# A nanobody against a cyanobacterial HicB-like antitoxin

A leucine on a β-strand lay at the heart of this site, in a hydrophobic patch bordered by glutamates and a helical stretch. It belonged to the target, a HicB-like antitoxin domain-containing protein from Cyanophyceae, and the binder was a 115-residue nanobody. All structures and binding effects described here were computed, not measured.

Target sequence: MQSSISTHFTIETEQELDDRWIAEILEIPGVLVYGSTQQEAIANVQALALRVIADKLEHGEISLGLTSLTFVAV

Starting nanobody: QVQLVESGGGLVQAGGSLRLSCAASGFLISGYIIAWYRQAPGKEREWVAAIFGSESRRKYADSVKGRFTISRDNAKNTVYLQMNSLKPEDTAVYYCYVDEKGLYWGQGTQVTVSA

Predicted structure:
Amino acid sequence: MQSSISTHFTIETEQELDDRWIAEILEIPGVLVYGSTQQEAIANVQALALRVIADKLEHGEISLGLTSLTFVAV
Amino acid sequence: QVQLVESGGGLVQAGGSLRLSCAASGFLISGYIIAWYRQAPGKEREWVAAIFGSESRRKYADSVKGRFTISRDNAKNTVYLQMNSLKPEDTAVYYCYVDEKGLYWGQGTQVTVSA
Repeated sequence: MQSSISTHFTIETEQELDDRWIAEILEIPGVLVYGSTQQEAIANVQALALRVIADKLEHGEISLGLTSLTFVAV
Repeated sequence: QVQLVESGGGLVQAGGSLRLSCAASGFLISGYIIAWYRQAPGKEREWVAAIFGSESRRKYADSVKGRFTISRDNAKNTVYLQMNSLKPEDTAVYYCYVDEKGLYWGQGTQVTVSA
């Protein structure tokens, strides 16, 4: 039996003083990225989250089965 | 050209302290999110701490809050992880990480905490 992982991910964004955007996935600790726009930061954090999930699947650390992954920006 | 080199690992007794360094080259650390991860034998790599923002915002995993402190010295282009009150479960290879148009990891530095 492998560990389960969330299938619903919450994206928080914040603009820094230098106008760059930070995006974070709350359900996966450490998944934070910059983007030059809010949309770019959202895209970048989704990409990073998917890479993290892919790595875990390949190493047998989680099992997703046939399901969906949902990202909700707040 | 992006390179991260960790150092400062070693063997220490429980309750002891170590300070890890992550020397960066090829980019300026002040412009990025720099994180520490660790991986113990047989376990998945887990996030430990991150430092970012113009005001050195810091985030920590619950398991290390109050014991570990992440900091940076922009003049030396180096990020630090001060590890206090070390426990045997902190034993792991510690990796420095940055996302700079690609995912870059250092080679890792071994931390071993004996009972």

Numbering runs sequentially along each chain, not by an antibody scheme. Initially, binder Ile33 and Phe52 covered that leucine, target Leu32, while binder Arg57 and Lys59 paired with target Glu14 and Glu24, respectively. Each step applied swaps to the template, meaning the best design so far.

## Step 1

Binder Arg57 in CDR2 went to Gln, and in CDR3, Tyr97 to Phe and Asp99 to Val. Arg57 had formed a salt bridge with target Glu14, Tyr97 had grazed target Leu48, and Asp99 had brushed target Val33 and Arg51.

With these swaps, recognition was predicted to continue unaltered, and the template stayed. Val99 settled against target Leu48 and binder Phe52 against target Glu16, but the bridge disappeared and Phe97 made no lasting contact. Gains and losses may have cancelled.

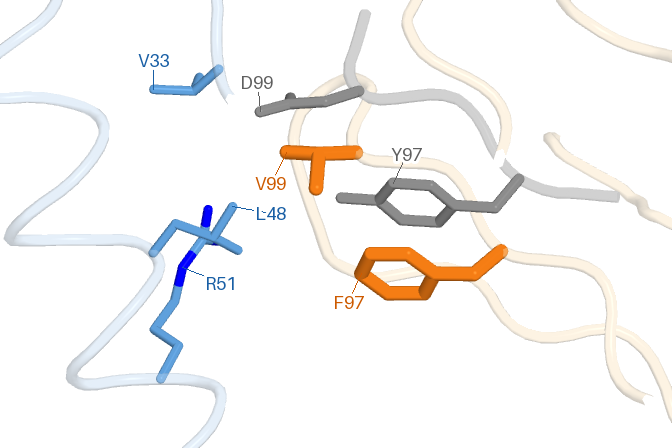
Asp99 to Val and Tyr97 to Phe, with old side chains gray, new ones orange, and target Val33, Leu48 and Arg51 blue. Only one of the repeated predictions is pictured each time, with dashes for its possible hydrogen bonds; only those that persist from model to model count as bonds in the text.

## Step 2

Binder Phe52, resting on target Ile22 and Leu32 from CDR2, became Tyr. The modelled grip was no tighter or looser, so Phe remained. Tyr covered the same residues, its hydroxyl apparently adding nothing.

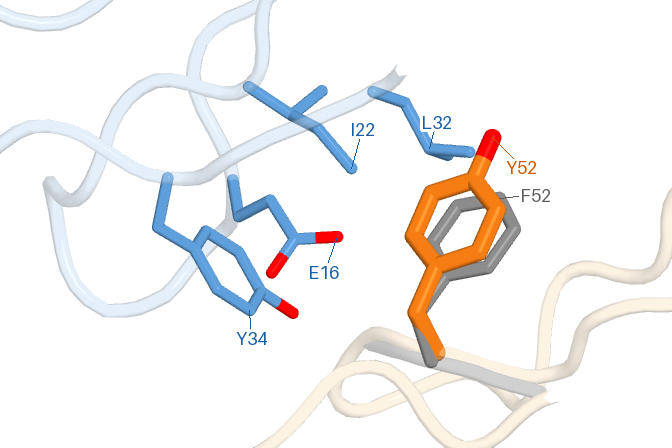
Phe52 to Tyr beside target Glu16, Ile22, Leu32 and Tyr34.

## Step 3

Binder Ser54 in CDR2, lightly touching target Glu16 and Leu17, became Pro. This made the nanobody bind better in the prediction, and the variant became the template. Proline packed against target Glu16, Leu17 and Asp18. Its ring probably added contact surface and, by restricting the backbone, may have steadied the loop.

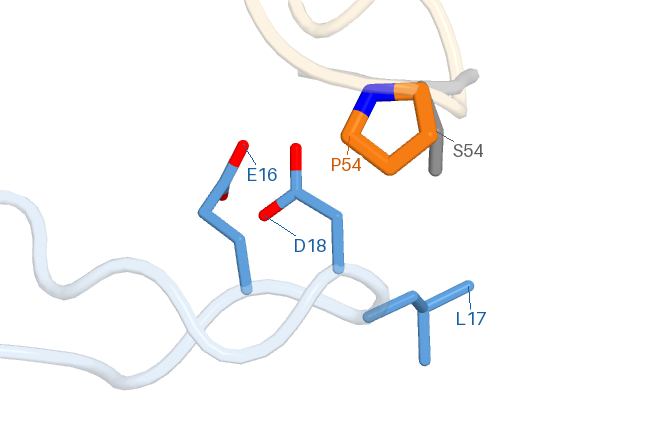
Ser54 to Pro beside target Glu16, Leu17 and Asp18.

## Step 4

Binder Ser30 in CDR1, which skimmed target Arg20, became His. Set against the template, its predicted binding was indistinguishable, and the swap was dropped. Histidine also only skimmed that arginine, suggesting a peripheral position.

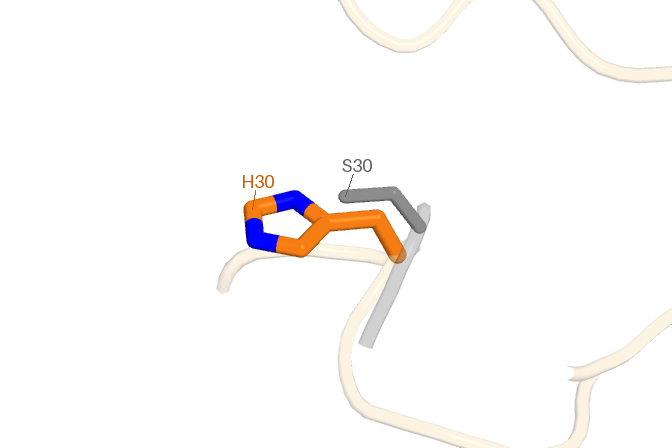
Ser30 to His, with no target residue near enough to draw.

## Step 5

Binder Arg57 went to Lys, Asp99 to Tyr and, also in CDR3, Leu103 to Met. In this template, Arg57 bridged to target Glu14 and Glu16, Asp99 grazed target Val33, and Leu103 had no stable partner.

Recognition was predicted to improve, and all three swaps were carried forward. Lys57 kept both bridges, Tyr99 lay against target Val33, Leu48 and Arg51, and Met103 reached target Leu48. Burying this largely nonpolar surface plausibly helped, although no swap was tested alone.

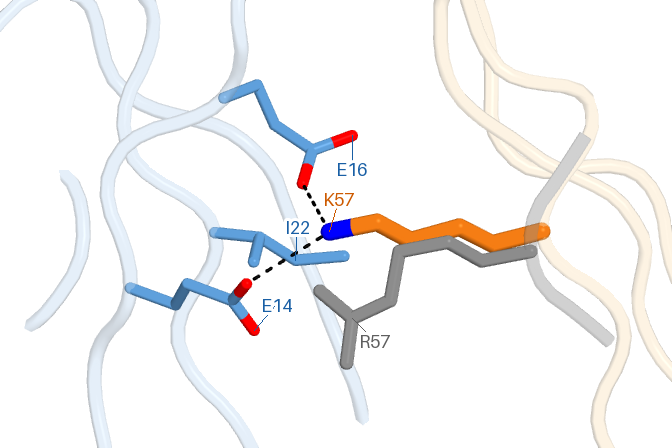
Arg57 to Lys beside target Glu14, Glu16 and Ile22.

## Step 6

Binder Gly31 in CDR1, whose backbone hydrogen-bonded to target Arg20, became Asp. The computed grip was about the same, and the template stood. The backbone bond persisted, but the new carboxylate formed no salt bridge with the arginine.

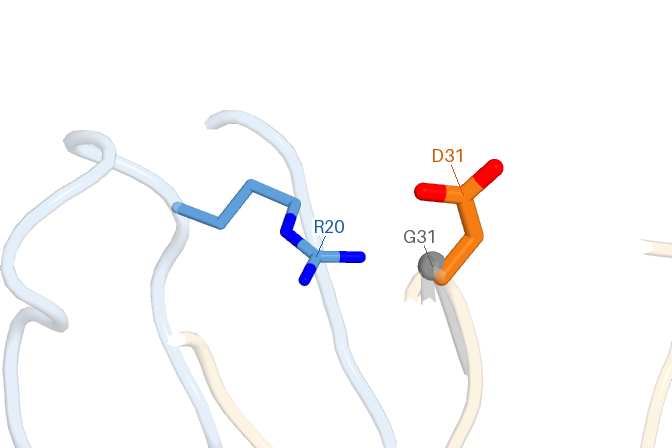
Gly31 to Asp beside target Arg20.

## Step 7

Binder Lys101 in CDR3, which had no consistent target contact, became Gly. The nanobody was predicted to bind no differently, so Lys stayed. Glycine found no partner either, and presumably little had been lost.

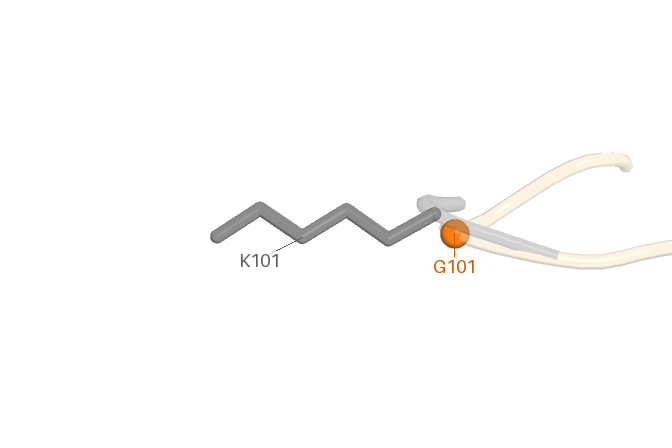
Lys101 to Gly, with no target residue within drawing range.

## Step 8

Binder Gly31 went to Asp, Tyr97 to Phe and Gly102 in CDR3 to Ala. Gly31 had bonded to target Arg20, while Tyr97 and Gly102 just reached target Leu48 and Arg51, respectively.

Against the template, predicted binding was superior, and this variant replaced it. The swapped positions kept their contacts, while binder Lys101 gained a backbone hydrogen bond to target Arg51. CDR3 may have settled differently, but the gain could not be assigned to one swap.

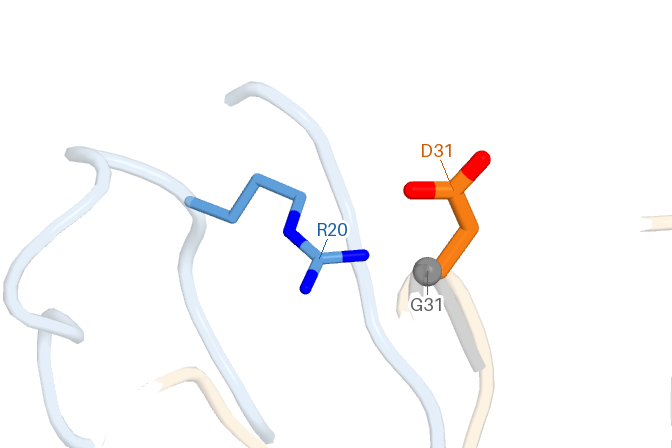
Gly31 to Asp, shown with target Arg20.

## Step 9

Binder Phe52, still on target Ile22 and Leu32, again became Tyr. Recognition was expected to continue unaltered, and the swap was left behind. The packing was preserved, suggesting that the aromatic ring was what mattered.

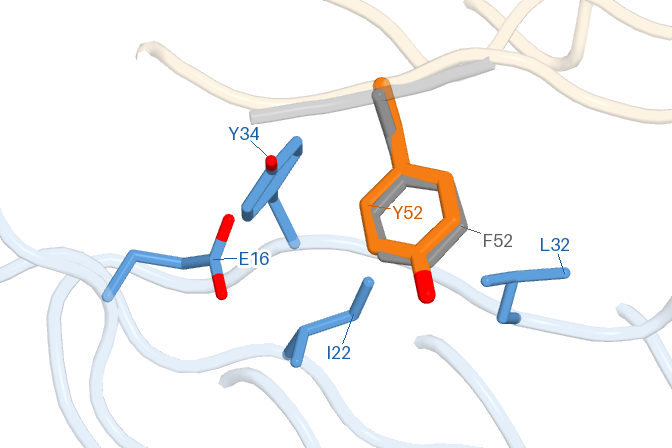
Phe52 to Tyr among target Glu16, Ile22, Leu32 and Tyr34.

## Step 10

Binder Ile33 in CDR1 went to Phe, Phe97 to Tyr and Tyr99 to Phe. Ile33 had nestled among target Ile22, Leu32, Val33 and Tyr34. Phe97 had grazed target Leu48, and Tyr99 had covered target Val33, Leu48 and Arg51.

The modelled grip was far looser, and the template was retained. Positions 97 and 99 kept their contacts, but Phe33 packed only against target Gly30 and Leu32. The likeliest explanation was that the ring could not fit where the branched isoleucine had.

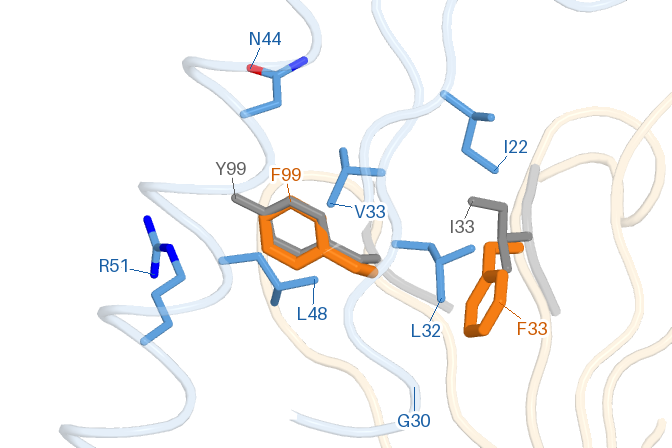
Tyr99 to Phe and Ile33 to Phe, with target residues including Ile22, Gly30, Leu32, Val33, Leu48 and Arg51.

## Step 11

Binder Lys101, now making its backbone bond to target Arg51, became Gly. Computed binding was essentially unchanged, and Lys was kept. Glycine only brushed the arginine, so that bond alone probably did not explain the gain in step 8.

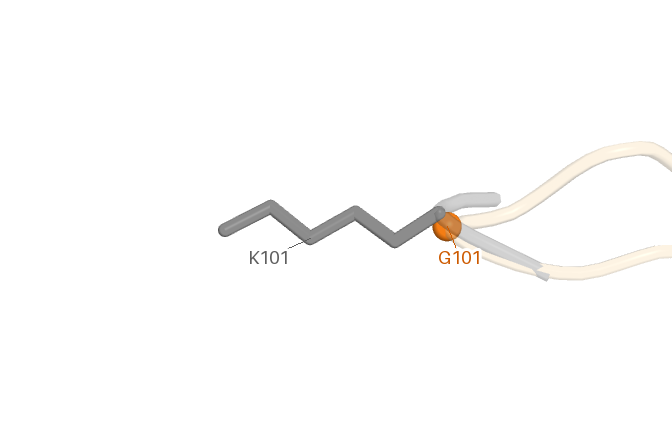
Lys101 to Gly, with no target residue close enough to show.

## Step 12

Binder Ser30 went to Gly, Phe52 to Tyr and Tyr99 to Trp. Ser30 had skimmed target Arg20, Phe52 had covered target Ile22 and Leu32, and Tyr99 had lain on target Val33, Leu48 and Arg51.

Predicted binding was inferior to that of the template, which stayed. Gly30 lost contact and Tyr52 packed as before. Trp99 additionally reached target Ala47, while binder Lys101 lost its backbone bond. Since Tyr52 alone had been neutral, suspicion fell on tryptophan's bulk or glycine's flexibility.

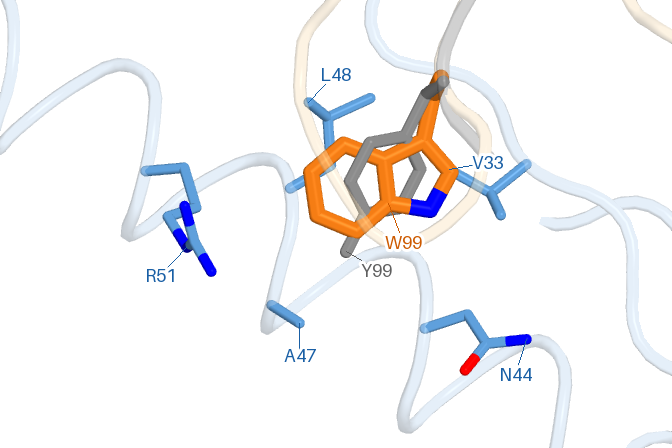
Tyr99 to Trp beside target Val33, Asn44, Ala47, Leu48 and Arg51.

## Step 13

Binder Tyr32 in CDR1 went to Asp, Gly53 in CDR2 to Pro and Phe97 to Lys. Tyr32 had brushed target Tyr34, Gly53 had made a backbone hydrogen bond to it, and Phe97 had grazed target Leu48.

Recognition was predicted to deteriorate sharply, and the swaps were discarded. The variant could not be placed reliably, leaving its contacts unknown. Proline lacks an amide hydrogen and glycine's freedom, so it may have disrupted the backbone bond, though either new charge could also have contributed.

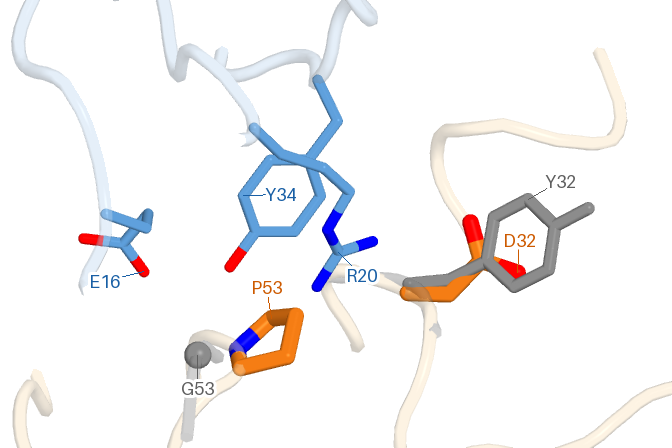
Gly53 to Pro and Tyr32 to Asp, laid onto the template's pose, with target Glu16, Arg20 and Tyr34.

## Step 14

Binder Phe52 went to Arg, Lys57 to Arg and Tyr99 to Asp. Phe52 had rested on target Ile22 and Leu32, Lys57 had paired with target Glu14 and Glu16, and Tyr99 had covered target Val33, Leu48 and Arg51.

The predicted grip was much looser, so the template held. Both arginines bridged to those glutamates, and Asp99 to target Arg51. However, the swapped residues no longer covered target Leu32 and Val33, and binder Lys101 lost its bond. Salt bridges, which pay for shedding water, apparently could not replace aromatic packing.

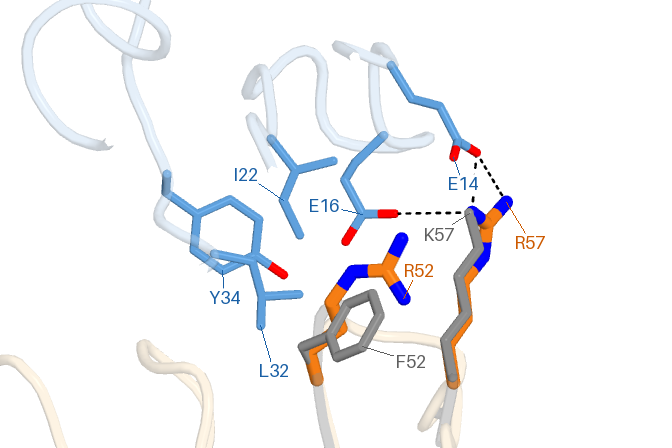
Phe52 to Arg and Lys57 to Arg beside target Glu14, Glu16, Ile22, Leu32 and Tyr34.

## Step 15

Binder Asp31, hydrogen-bonded through its backbone to target Arg20, became Asn. The nanobody bound no differently in the model, and Asp stayed. Asparagine kept the bond, suggesting that the charge was dispensable.

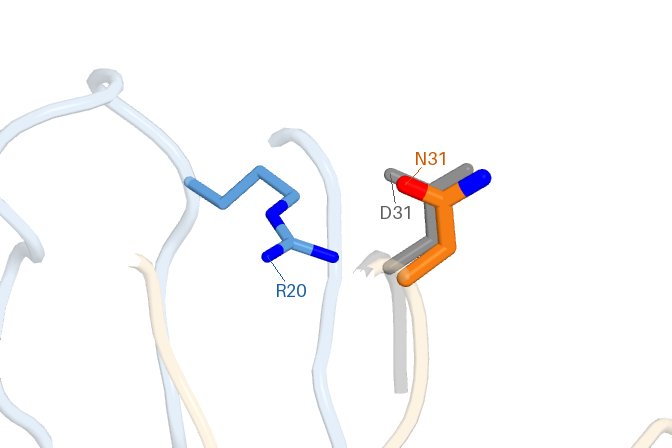
Asp31 to Asn beside target Arg20.

## Step 16

Binder Tyr32 went to Leu, Glu55 in CDR2 to Ile and Tyr99 to Arg. Tyr32 had brushed target Tyr34, Glu55 had leaned on target Leu17, and Tyr99 had spanned target Val33, Leu48 and Arg51.

Compared with the template, computed binding was far inferior, and nothing was adopted. Leu32 kept the light contact, Ile55 only grazed target Leu17, and binder Lys101 lost its bond. Arg99 still met target Leu48 but put positive charge beside target Arg51. Repulsion and lost packing probably both contributed.

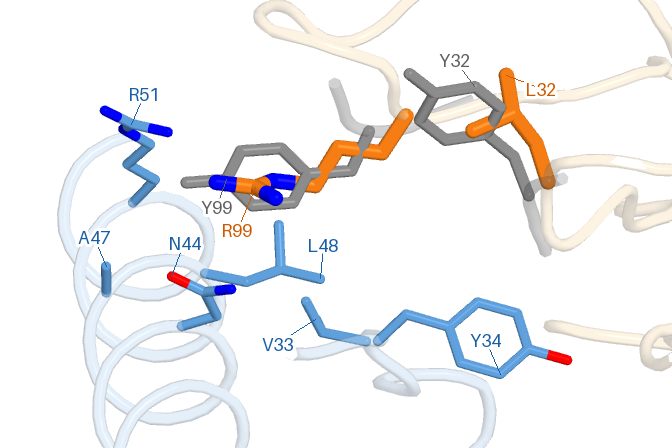
Tyr99 to Arg and Tyr32 to Leu, with target residues including Val33, Tyr34, Leu48 and Arg51.

## Step 17

Binder Asp31 went to Tyr, Ile33 to Leu and Phe52 to Gln. Asp31 had bonded to target Arg20. The other two had shared target Ile22 and Leu32, with Ile33 also reaching target Val33 and Tyr34.

Recognition was expected to deteriorate greatly, and the template was kept. Tyr31 preserved the backbone bond, but Leu33 packed only against target Leu32, Gln52 shifted to target Tyr34, and binder Lys57 lost its bridge to target Glu16. The hydrophobic centre seemed to have lost its fit.

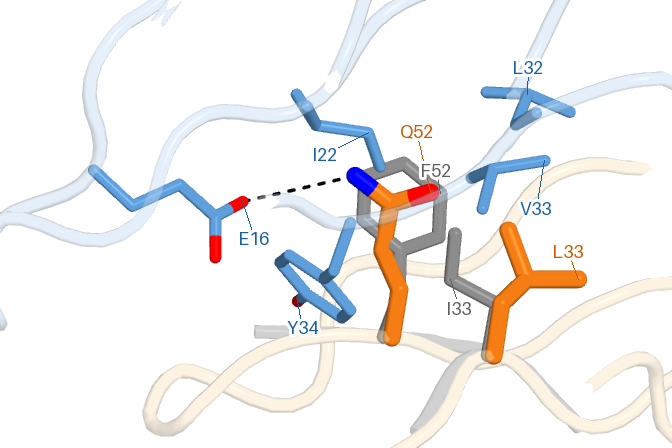
Ile33 to Leu and Phe52 to Gln beside target Glu16, Ile22, Leu32, Val33 and Tyr34.

## Step 18

Binder Tyr32, in glancing contact with target Tyr34, became Phe. The modelled grip was neither tighter nor looser, so Tyr remained. Phenylalanine made no persistent contact, implying that the original touch had contributed little.

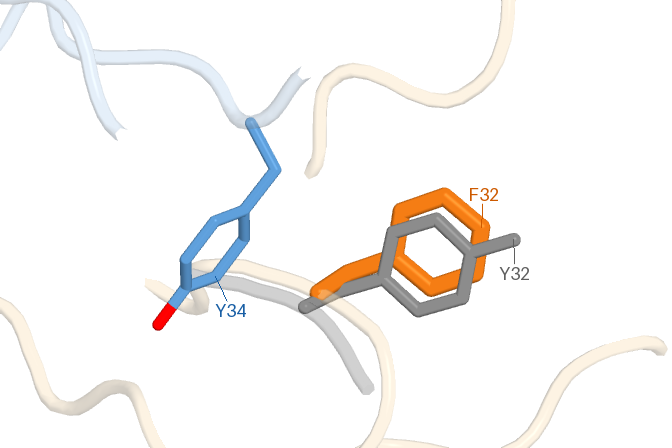
Tyr32 to Phe beside target Tyr34.

## What the target wanted

The best design was the template from step 8, carrying Gly31 to Asp, Ser54 to Pro, Arg57 to Lys, Tyr97 to Phe, Asp99 to Tyr, Gly102 to Ala and Leu103 to Met. It was predicted to bind far better than the starting nanobody, with moderate confidence in the modelled interface.

Final nanobody: QVQLVESGGGLVQAGGSLRLSCAASGFLISDYIIAWYRQAPGKEREWVAAIFGPESKRKYADSVKGRFTISRDNAKNTVYLQMNSLKPEDTAVYYCFVYEKAMYWGQGTQVTVSA

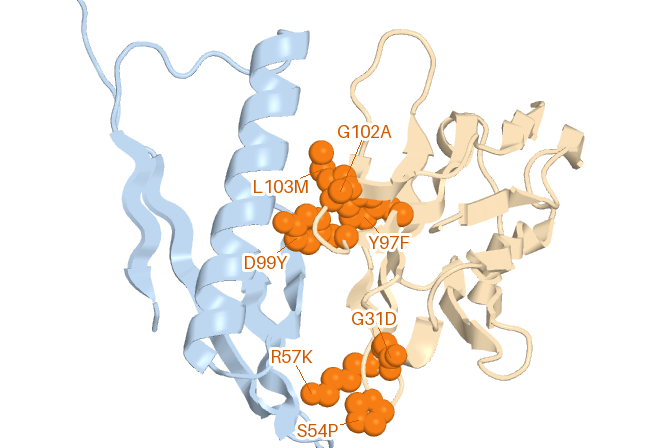
The final complex, with the target pale blue, the binder pale orange and the changed side chains as orange spheres.

The predictions favored closely fitted hydrophobic packing: binder Ile33 and Phe or Tyr at 52 over target Ile22 and Leu32, with binder Tyr99 and Met103 around target Leu48 and Arg51. Binder Pro54 was the only swap to help on its own. The preferred design also kept binder Gly53 bonded to target Tyr34, framework Trp47 against target Pro29 and Gly30, and positive side chains at 57 and 59 facing target Glu14, Glu16 and Glu24. Binder positions 30, 31, 32 and 101 tolerated the single swaps tried.

The predictions disfavored variants with Phe or Leu at binder position 33, Arg or Gln at 52, Pro at 53, and Trp or a charge at 99, though these warnings all came from combined swaps. Above all, they favored keeping the hydrophobic patch covered over trading that packing for extra salt bridges.